# Mutating an antibody Fv against copper resistance protein NlpE

The target was copper resistance protein NlpE from Gammaproteobacteria.

Target sequence: MNKKPLIALMSVVALAACQDQKVESPQPAEQPVMADSAHSARTALDWNGIYKGSVPCSDCAGTNLLLELKMDGQYSLGRSYMDKMSAMVMEEGEFTWNDAGNAVQVGEYRFFVAENQLFLVASDEQRLVDDDGEPYTLSKDMM

Starting Fv, with the heavy and light chains each numbered sequentially: VH: EVQLQQSGPELEKPGASVKISCKASGYTFISFRINWVKQSNGKSLEWIGNILPGFGSISYNQKFKGRATLTVDKSSSTAYMQLKSLTSEDSAVYYCARKRHKIAALTYWGQGTTLTVSS VL: DIQMTQSPASLSASVGETVTITCRASKNIENQLAWYQQKQGKSPQLLVYNANNLAEGVPSRFSGSGSGTQFSLKINSLQPEDFGSYYCQHHYDLPATFGGGTKLEIK

Computed backbone of the complex, before any changes:
Amino acid sequence: MNKKPLIALMSVVALAACQDQKVESPQPAEQPVMADSAHSARTALDWNGIYKGSVPCSDCAGTNLLLELKMDGQYSLGRSYMDKMSAMVMEEGEFTWNDAGNAVQVGEYRFFVAENQLFLVASDEQRLVDDDGEPYTLSKDMM
Amino acid sequence: EVQLQQSGPELEKPGASVKISCKASGYTFISFRINWVKQSNGKSLEWIGNILPGFGSISYNQKFKGRATLTVDKSSSTAYMQLKSLTSEDSAVYYCARKRHKIAALTYWGQGTTLTVSS
Amino acid sequence: DIQMTQSPASLSASVGETVTITCRASKNIENQLAWYQQKQGKSPQLLVYNANNLAEGVPSRFSGSGSGTQFSLKINSLQPEDFGSYYCQHHYDLPATFGGGTKLEIK
Repeated sequence: MNKKPLIALMSVVALAACQDQKVESPQPAEQPVMADSAHSARTALDWNGIYKGSVPCSDCAGTNLLLELKMDGQYSLGRSYMDKMSAMVMEEGEFTWNDAGNAVQVGEYRFFVAENQLFLVASDEQRLVDDDGEPYTLSKDMM
Repeated sequence: EVQLQQSGPELEKPGASVKISCKASGYTFISFRINWVKQSNGKSLEWIGNILPGFGSISYNQKFKGRATLTVDKSSSTAYMQLKSLTSEDSAVYYCARKRHKIAALTYWGQGTTLTVSS
Repeated sequence: DIQMTQSPASLSASVGETVTITCRASKNIENQLAWYQQKQGKSPQLLVYNANNLAEGVPSRFSGSGSGTQFSLKINSLQPEDFGSYYCQHHYDLPATFGGGTKLEIK
């Protein structure tokens, strides 16, 4: 039950951050197009499918995600925690696209959608990176 | 290099509120949770909670829920912890800390902020 | 909450001795245990994570061991700079509780 904070706070902060951030995607300005994303990933990419990768974890070394994005706007999300024996925890729900059609909100996570990859981004769509500067990436399971 | 620089000592009266800051540098602030830890009188350390600045998501130790509030200011790379309704039992040194990626333990620590609550 | 019982609470030893500090968890935490050193007036510093992995820069005279509910930190050939307080902490779930600490004094 914590849509809370996500919906209310995230809407206010995220929208403000995104809008203040003009840096955001749409920057006409000739912001170079991000190499891994298309203008309208929603319309141009085979984004549906199963993705795997790791994201930050509050009480562990990382969270392994198994994410399915379905064409009907539903998702299935499995979480397992690095270095722990606990079984994978499953969550289902509806994901939504941002206005630009290049990022999706999946539960508490937001992902920028690229070809065969999803990149974890903050609510203002800045990319999250690890201590080596590598983005947190979910890669599409190509089978 | 990763640095966490905390605000200076605080002296408060019972019933008041205090807000302690932790300014981060040397890494991508939005990507790592900032944890808060209490150490009273050289006793055991207590985990208070953490916040992930990129999403604003928070986990609290139930003992502190309702009295501790964790926030961030992404533009200044600063995390904050506010305590309300102070009592003398809140007198302690408070640390901010974060994990290194792929290590579940707290690798980087701030220098600590001493809070004294007295009548 | 998982209780972490650390012993001894205080310990005196001479330079060159080997000491062992123990930590017991109230439930199976697998290998999800860290050890920290805290010198007086300073912040804690990570020594060991995942029970037996030394953090970067930690001298090899430190070693961690254990799994499940019983864990130990061993310091071989004590040096003068090793005195201070030592804490265990589990990182198995939240809240990530700490042991009560061990004050190591060098004679």

All structures and changes in binding described here were computed, and none was confirmed by measurement.

## The heavy-chain CDRs

The first mutant, heavy H101T in CDR-H3, came out ahead of the starting design in the prediction. Like the histidine, the threonine packed against target D130 and D131 and hydrogen-bonded to D131 through both backbone and side chain. Heavy K99 lost its hydrogen bond to the backbone of target S58. The contacts did not explain the gain, but they showed that a small hydroxyl-bearing residue could serve this acidic loop. H101T was carried forward.

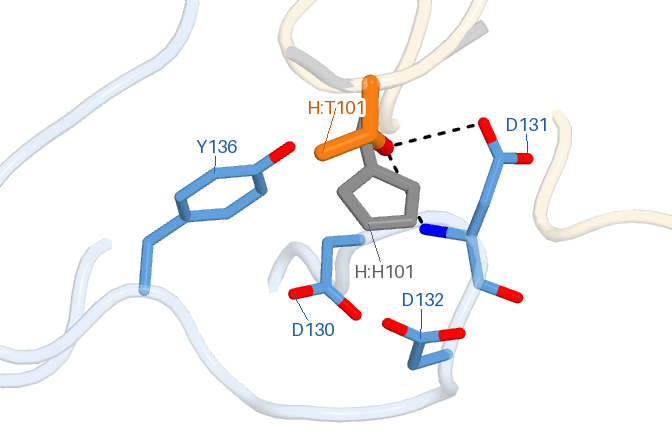
Heavy H101T beside target D130, D131, D132 and Y136, with the old side chain gray, the new one orange and the target residues blue. Throughout, dashed lines are the polar contacts of just the one model drawn; the text counts only contacts that most of the models share.

Heavy S31V in CDR-H1, combined with heavy F55W in CDR-H2, greatly underperformed the best design so far in silico. The serine had packed against target L128 and hydrogen-bonded to the backbone of V129, while the phenylalanine had rested on target V121 and A122. The mutant could not be placed reliably on the target. Valine lacks a hydroxyl and tryptophan needs more room, so either could have been responsible. Both were discarded.

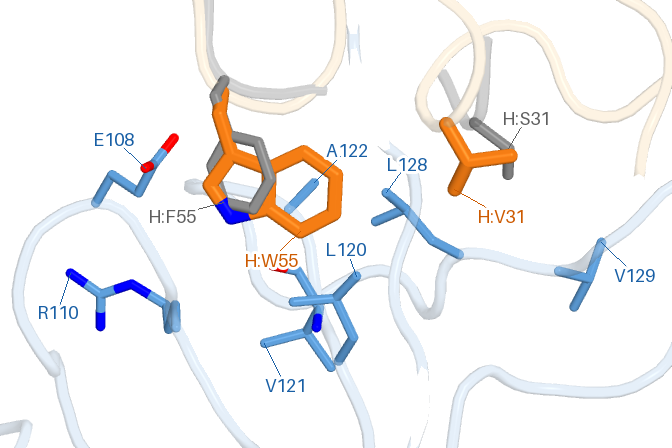
Heavy S31V and F55W, laid onto the earlier design's pose, near target L120, V121, A122, L128 and V129.

With heavy S57R in CDR-H2, predicted binding was sharply reduced. The serine had made no lasting contact with the target, and the arginine mutant had no dependable binding mode, so the cause remained unclear. Serine was retained.

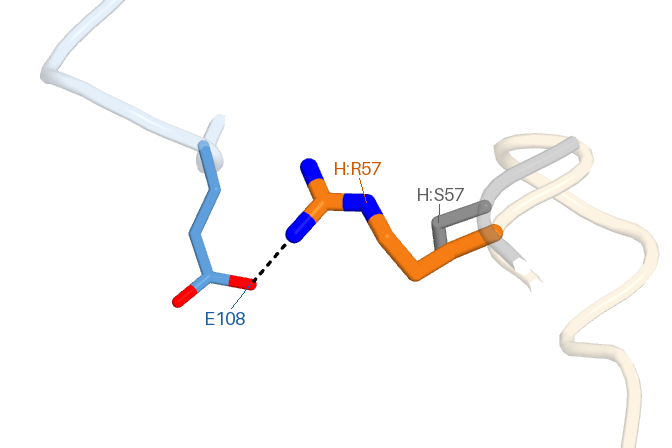
Heavy S57R with target E108.

Heavy A104P in CDR-H3 was far inferior by the score. The alanine had packed against target C60 and A61, whereas the mutant's position on the target was uncertain. Proline restricts the backbone and removes an amide hydrogen, but there was no trustworthy structure to show whether either mattered. The best design so far still carried only H101T.

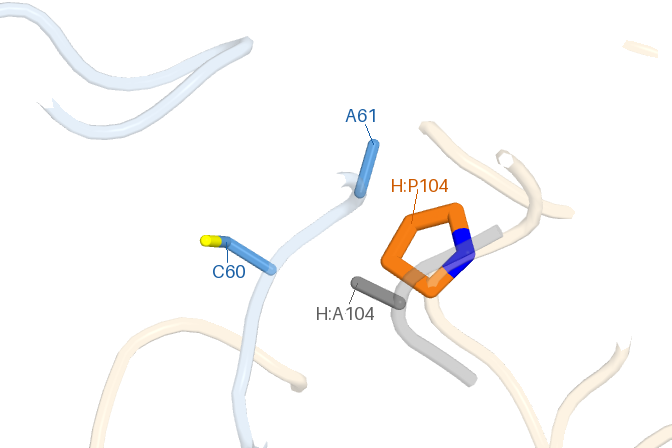
Heavy A104P with target C60 and A61.

Heavy R33Y in CDR-H1 came out far ahead in the prediction. The arginine had packed only against target S58, but the tyrosine lay along P56, C57 and S58. In addition, heavy N50 gained hydrogen bonds to the backbone and side chain of target S58, and heavy F55 reached target Y109. A flat aromatic ring probably suited this uncharged, proline-containing stretch better than a flexible cation, and may have helped its neighbors settle. R33Y joined H101T in the best design so far.

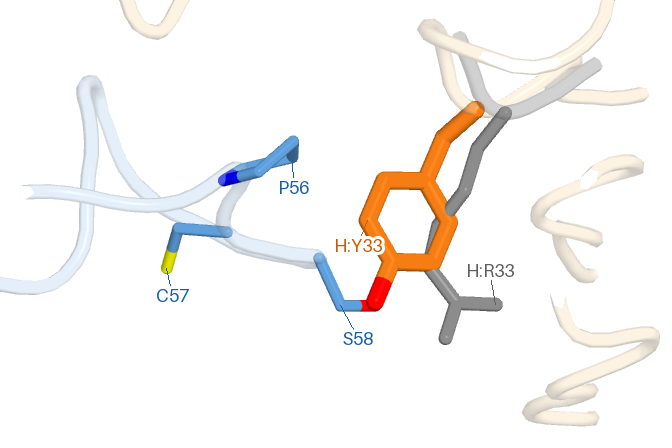
Heavy R33Y with target P56, C57 and S58.

## The light-chain loops and CDR-H2

Light E30Q in CDR-L1 left predicted binding essentially unchanged. Glutamate and glutamine both packed against target M85 and hydrogen-bonded to its backbone. The negative charge therefore seemed unimportant, despite the nearby target K84. The mutation was not kept.

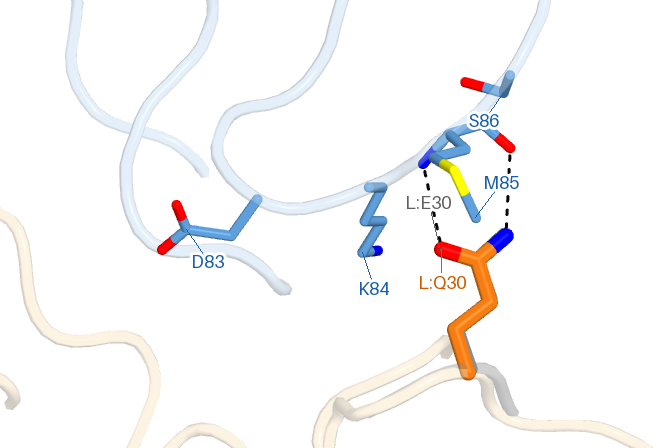
Light E30Q beside target D83, K84, M85 and S86.

The mutant pairing heavy G54T in CDR-H2 with light D93F in CDR-L3 underperformed in silico. The glycine had formed a backbone-to-backbone hydrogen bond with target S123, which the threonine exchanged for packing on A122 and L128. Heavy F55 lost contact with target A122, and the salt bridge between heavy K74 and target D124 disappeared. Light position 93 only grazed target D59 and K84 with either side chain. The changes clustered around heavy position 54, suggesting that threonine disturbed the loop, although the two mutations were not separated. Neither was adopted.

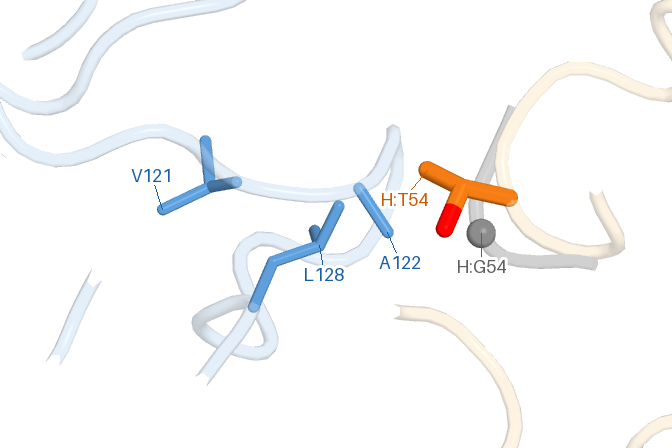
Heavy G54T with target V121, A122 and L128.

Light H91Y in CDR-L3 was about level with the best design so far by the score. Both rings made only glancing contact with target D59 and K84, so tyrosine apparently had little to add. Heavy K99 lost its hydrogen bond to the backbone of target S58, which had reappeared in the best design so far, at no evident cost. Histidine stayed.

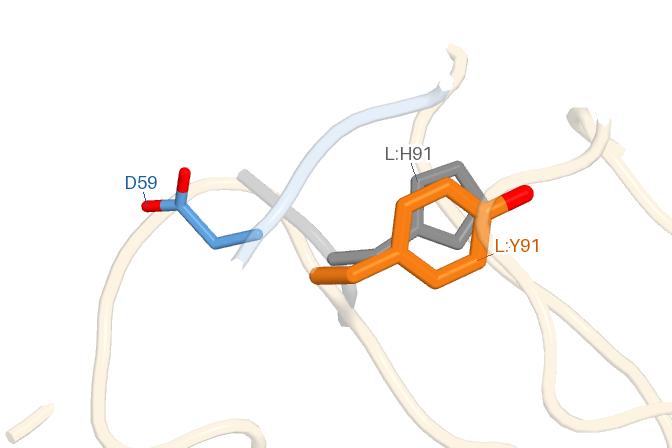
Light H91Y with target D59.

Heavy F55I together with light Q32F in CDR-L1 came out roughly even in the prediction. The isoleucine kept the phenylalanine's packing on target L120 and L128, but traded Y109 and A122 for E108. At light position 32, the new ring packed against target D83 and K84, giving up the glutamine's hydrogen bond to the D83 backbone.

Elsewhere, heavy L52 reached target P56, heavy S57 hydrogen-bonded to target E108, and heavy K74 swapped its salt bridge with target D124 for a hydrogen bond to S123. Heavy K99 and A104 lost their contacts with target S58 and A61, respectively. Gains and losses may have cancelled, and neither mutation was carried forward.

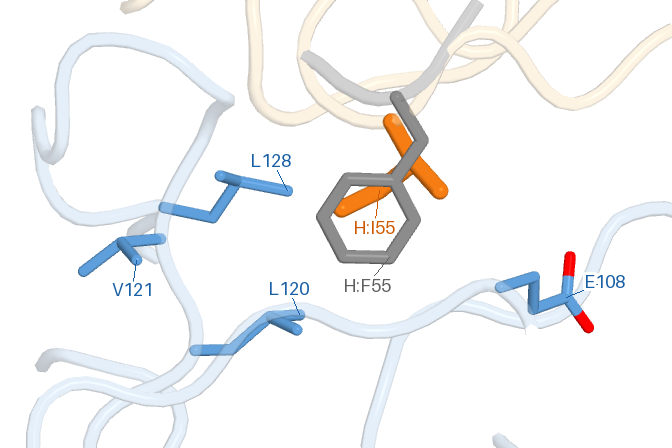
Heavy F55I near target E108, L120, V121 and L128, with the old binder laid onto the new pose.

## CDR-H3 and CDR-H1

Heavy A104P was tried again, now alongside heavy Y33, and predicted binding was about the same as for the best design so far. Proline packed against target C60 and A61 just as alanine did. Its earlier penalty thus depended on the background or reflected an unstable prediction; perhaps the tyrosine held this target loop firmly enough to tolerate the change. Alanine was kept.

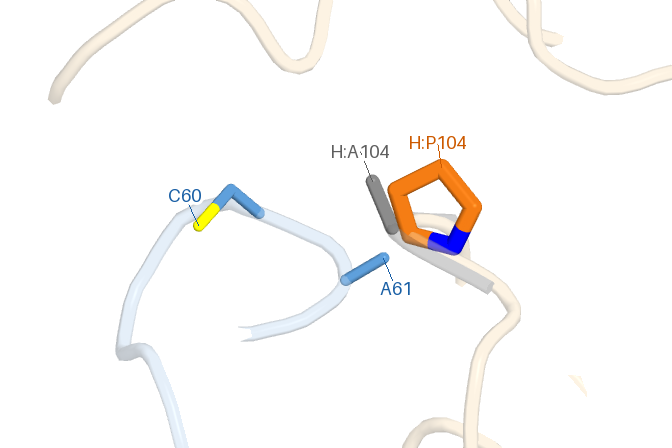
Heavy A104P with target C60 and A61.

Heavy I30S in CDR-H1 performed comparably in silico. The isoleucine's packing on target Q126 and L128 gave way to a hydrogen bond from serine to Q126. Heavy G54 also gained a backbone hydrogen bond to target S123, and heavy F55 touched target V121. These additions seemed only to offset the lost packing, and isoleucine remained.

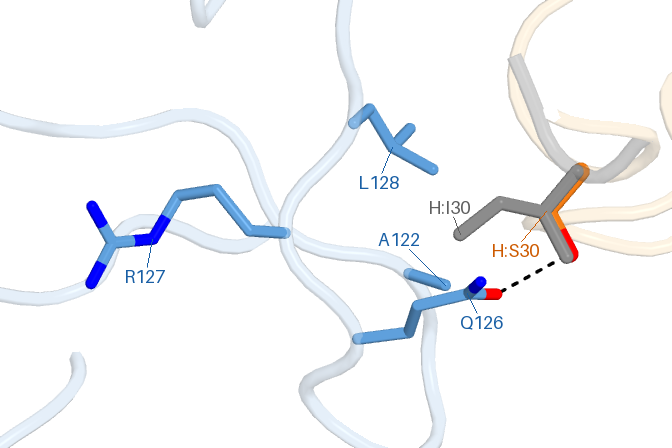
Heavy I30S beside target A122, Q126, R127 and L128.

For heavy I103V in CDR-H3, predicted binding showed no real change. Both side chains merely brushed target A61, so removing one carbon probably altered little at the interface. The mutation was set aside.

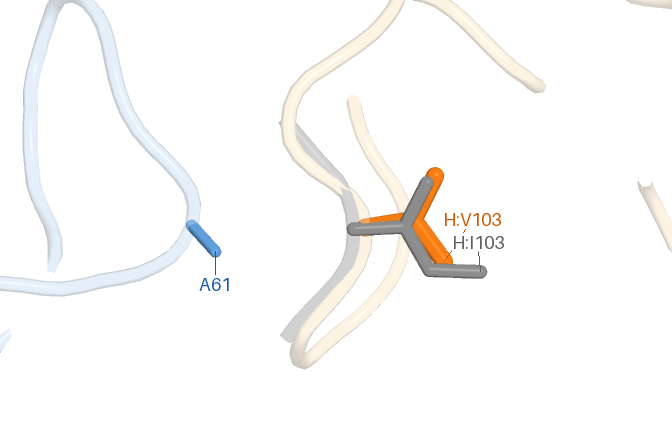
Heavy I103V with target A61.

## CDR-H2 and CDR-L3

Heavy F55L with light L94N in CDR-L3 was superior by the score. At heavy position 55, leucine kept the packing on target Y109 and L120 but released A122 and L128. Light position 94 had only packed against target D59; as asparagine it also hydrogen-bonded to target S58 and, through its backbone, to D59. Heavy S59 gained a hydrogen bond to target S58 as well, while the heavy K74 salt bridge to target D124 and the heavy K99 bond to S58 were lost.

A polar amide plausibly suited this serine and aspartate better than a hydrocarbon did, but neither mutation could be credited alone. Both entered the best design so far.

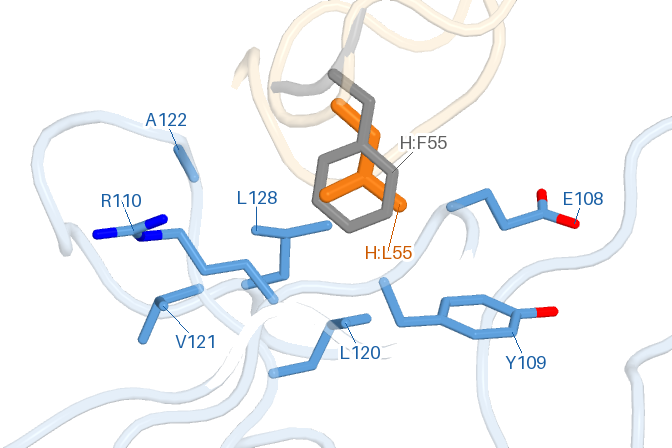
Heavy F55L among target E108, Y109, L120, A122 and L128.

Heavy G54L in CDR-H2 fell far behind in the prediction. The glycine had by now only skimmed target A122, S123 and L128, whereas leucine packed against A122 and L128. Heavy L55 gained contact with target E108, and heavy R100 packed and formed a salt bridge with target D131. However, heavy I30 lost target Q126, and heavy S31 lost its packing on target L128 and V129. The added bulk probably pushed CDR-H1 away from the target. As with threonine, filling this space brought new contacts but cost neighboring ones, and glycine was retained.

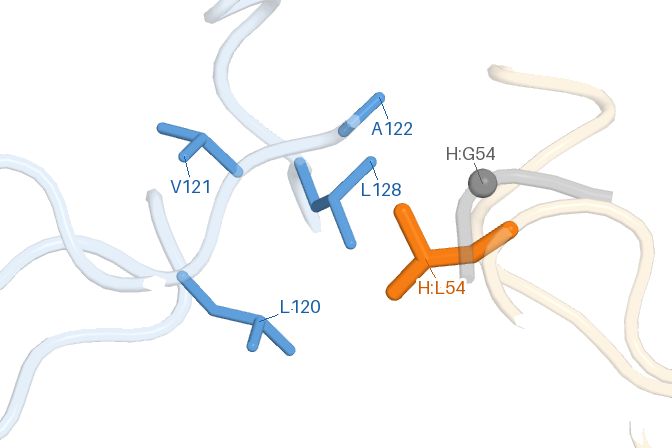
Heavy G54L with target L120, V121, A122 and L128.

## The whole interface

The best design overall carried heavy R33Y, F55L and H101T with light L94N. It far outperformed the starting design in silico, and its interface was predicted with confidence.

Final sequence: VH: EVQLQQSGPELEKPGASVKISCKASGYTFISFYINWVKQSNGKSLEWIGNILPGLGSISYNQKFKGRATLTVDKSSSTAYMQLKSLTSEDSAVYYCARKRTKIAALTYWGQGTTLTVSS VL: DIQMTQSPASLSASVGETVTITCRASKNIENQLAWYQQKQGKSPQLLVYNANNLAEGVPSRFSGSGSGTQFSLKINSLQPEDFGSYYCQHHYDNPATFGGGTKLEIK

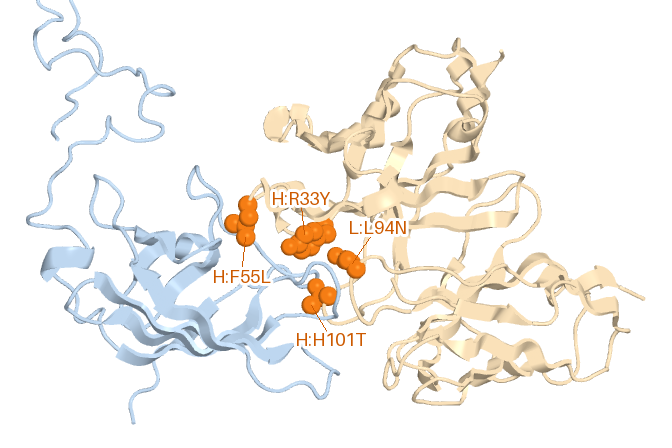
The final complex, with the target pale blue, the binder pale orange and the side chains that differ from the start shown as orange spheres.

The predictions favored an aromatic ring at heavy position 33 against target P56 to S58, the source of the clearest gain. Around target S58 and D59, they favored neutral hydrogen-bonding residues such as heavy N50, heavy S59 and light N94. Target D131 was served by a salt bridge from heavy R98 and a small polar residue at heavy 101.

Target Y109 and L120 suited a medium-sized hydrophobic side chain at heavy 55, while target L128 and V129 were held by CDR-H1, notably heavy S31. Light E30, Q32, N50 and Y92 hydrogen-bonded to target D83 to M85, where no mutant brought a predicted gain.

The predictions argued against replacing heavy G54 with a larger residue, against arginine at heavy 57, and against combining valine at heavy 31 with tryptophan at heavy 55. Proline at heavy 104 was at best neutral, and conservative changes at the fringe, such as light 91 and heavy 103, offered nothing.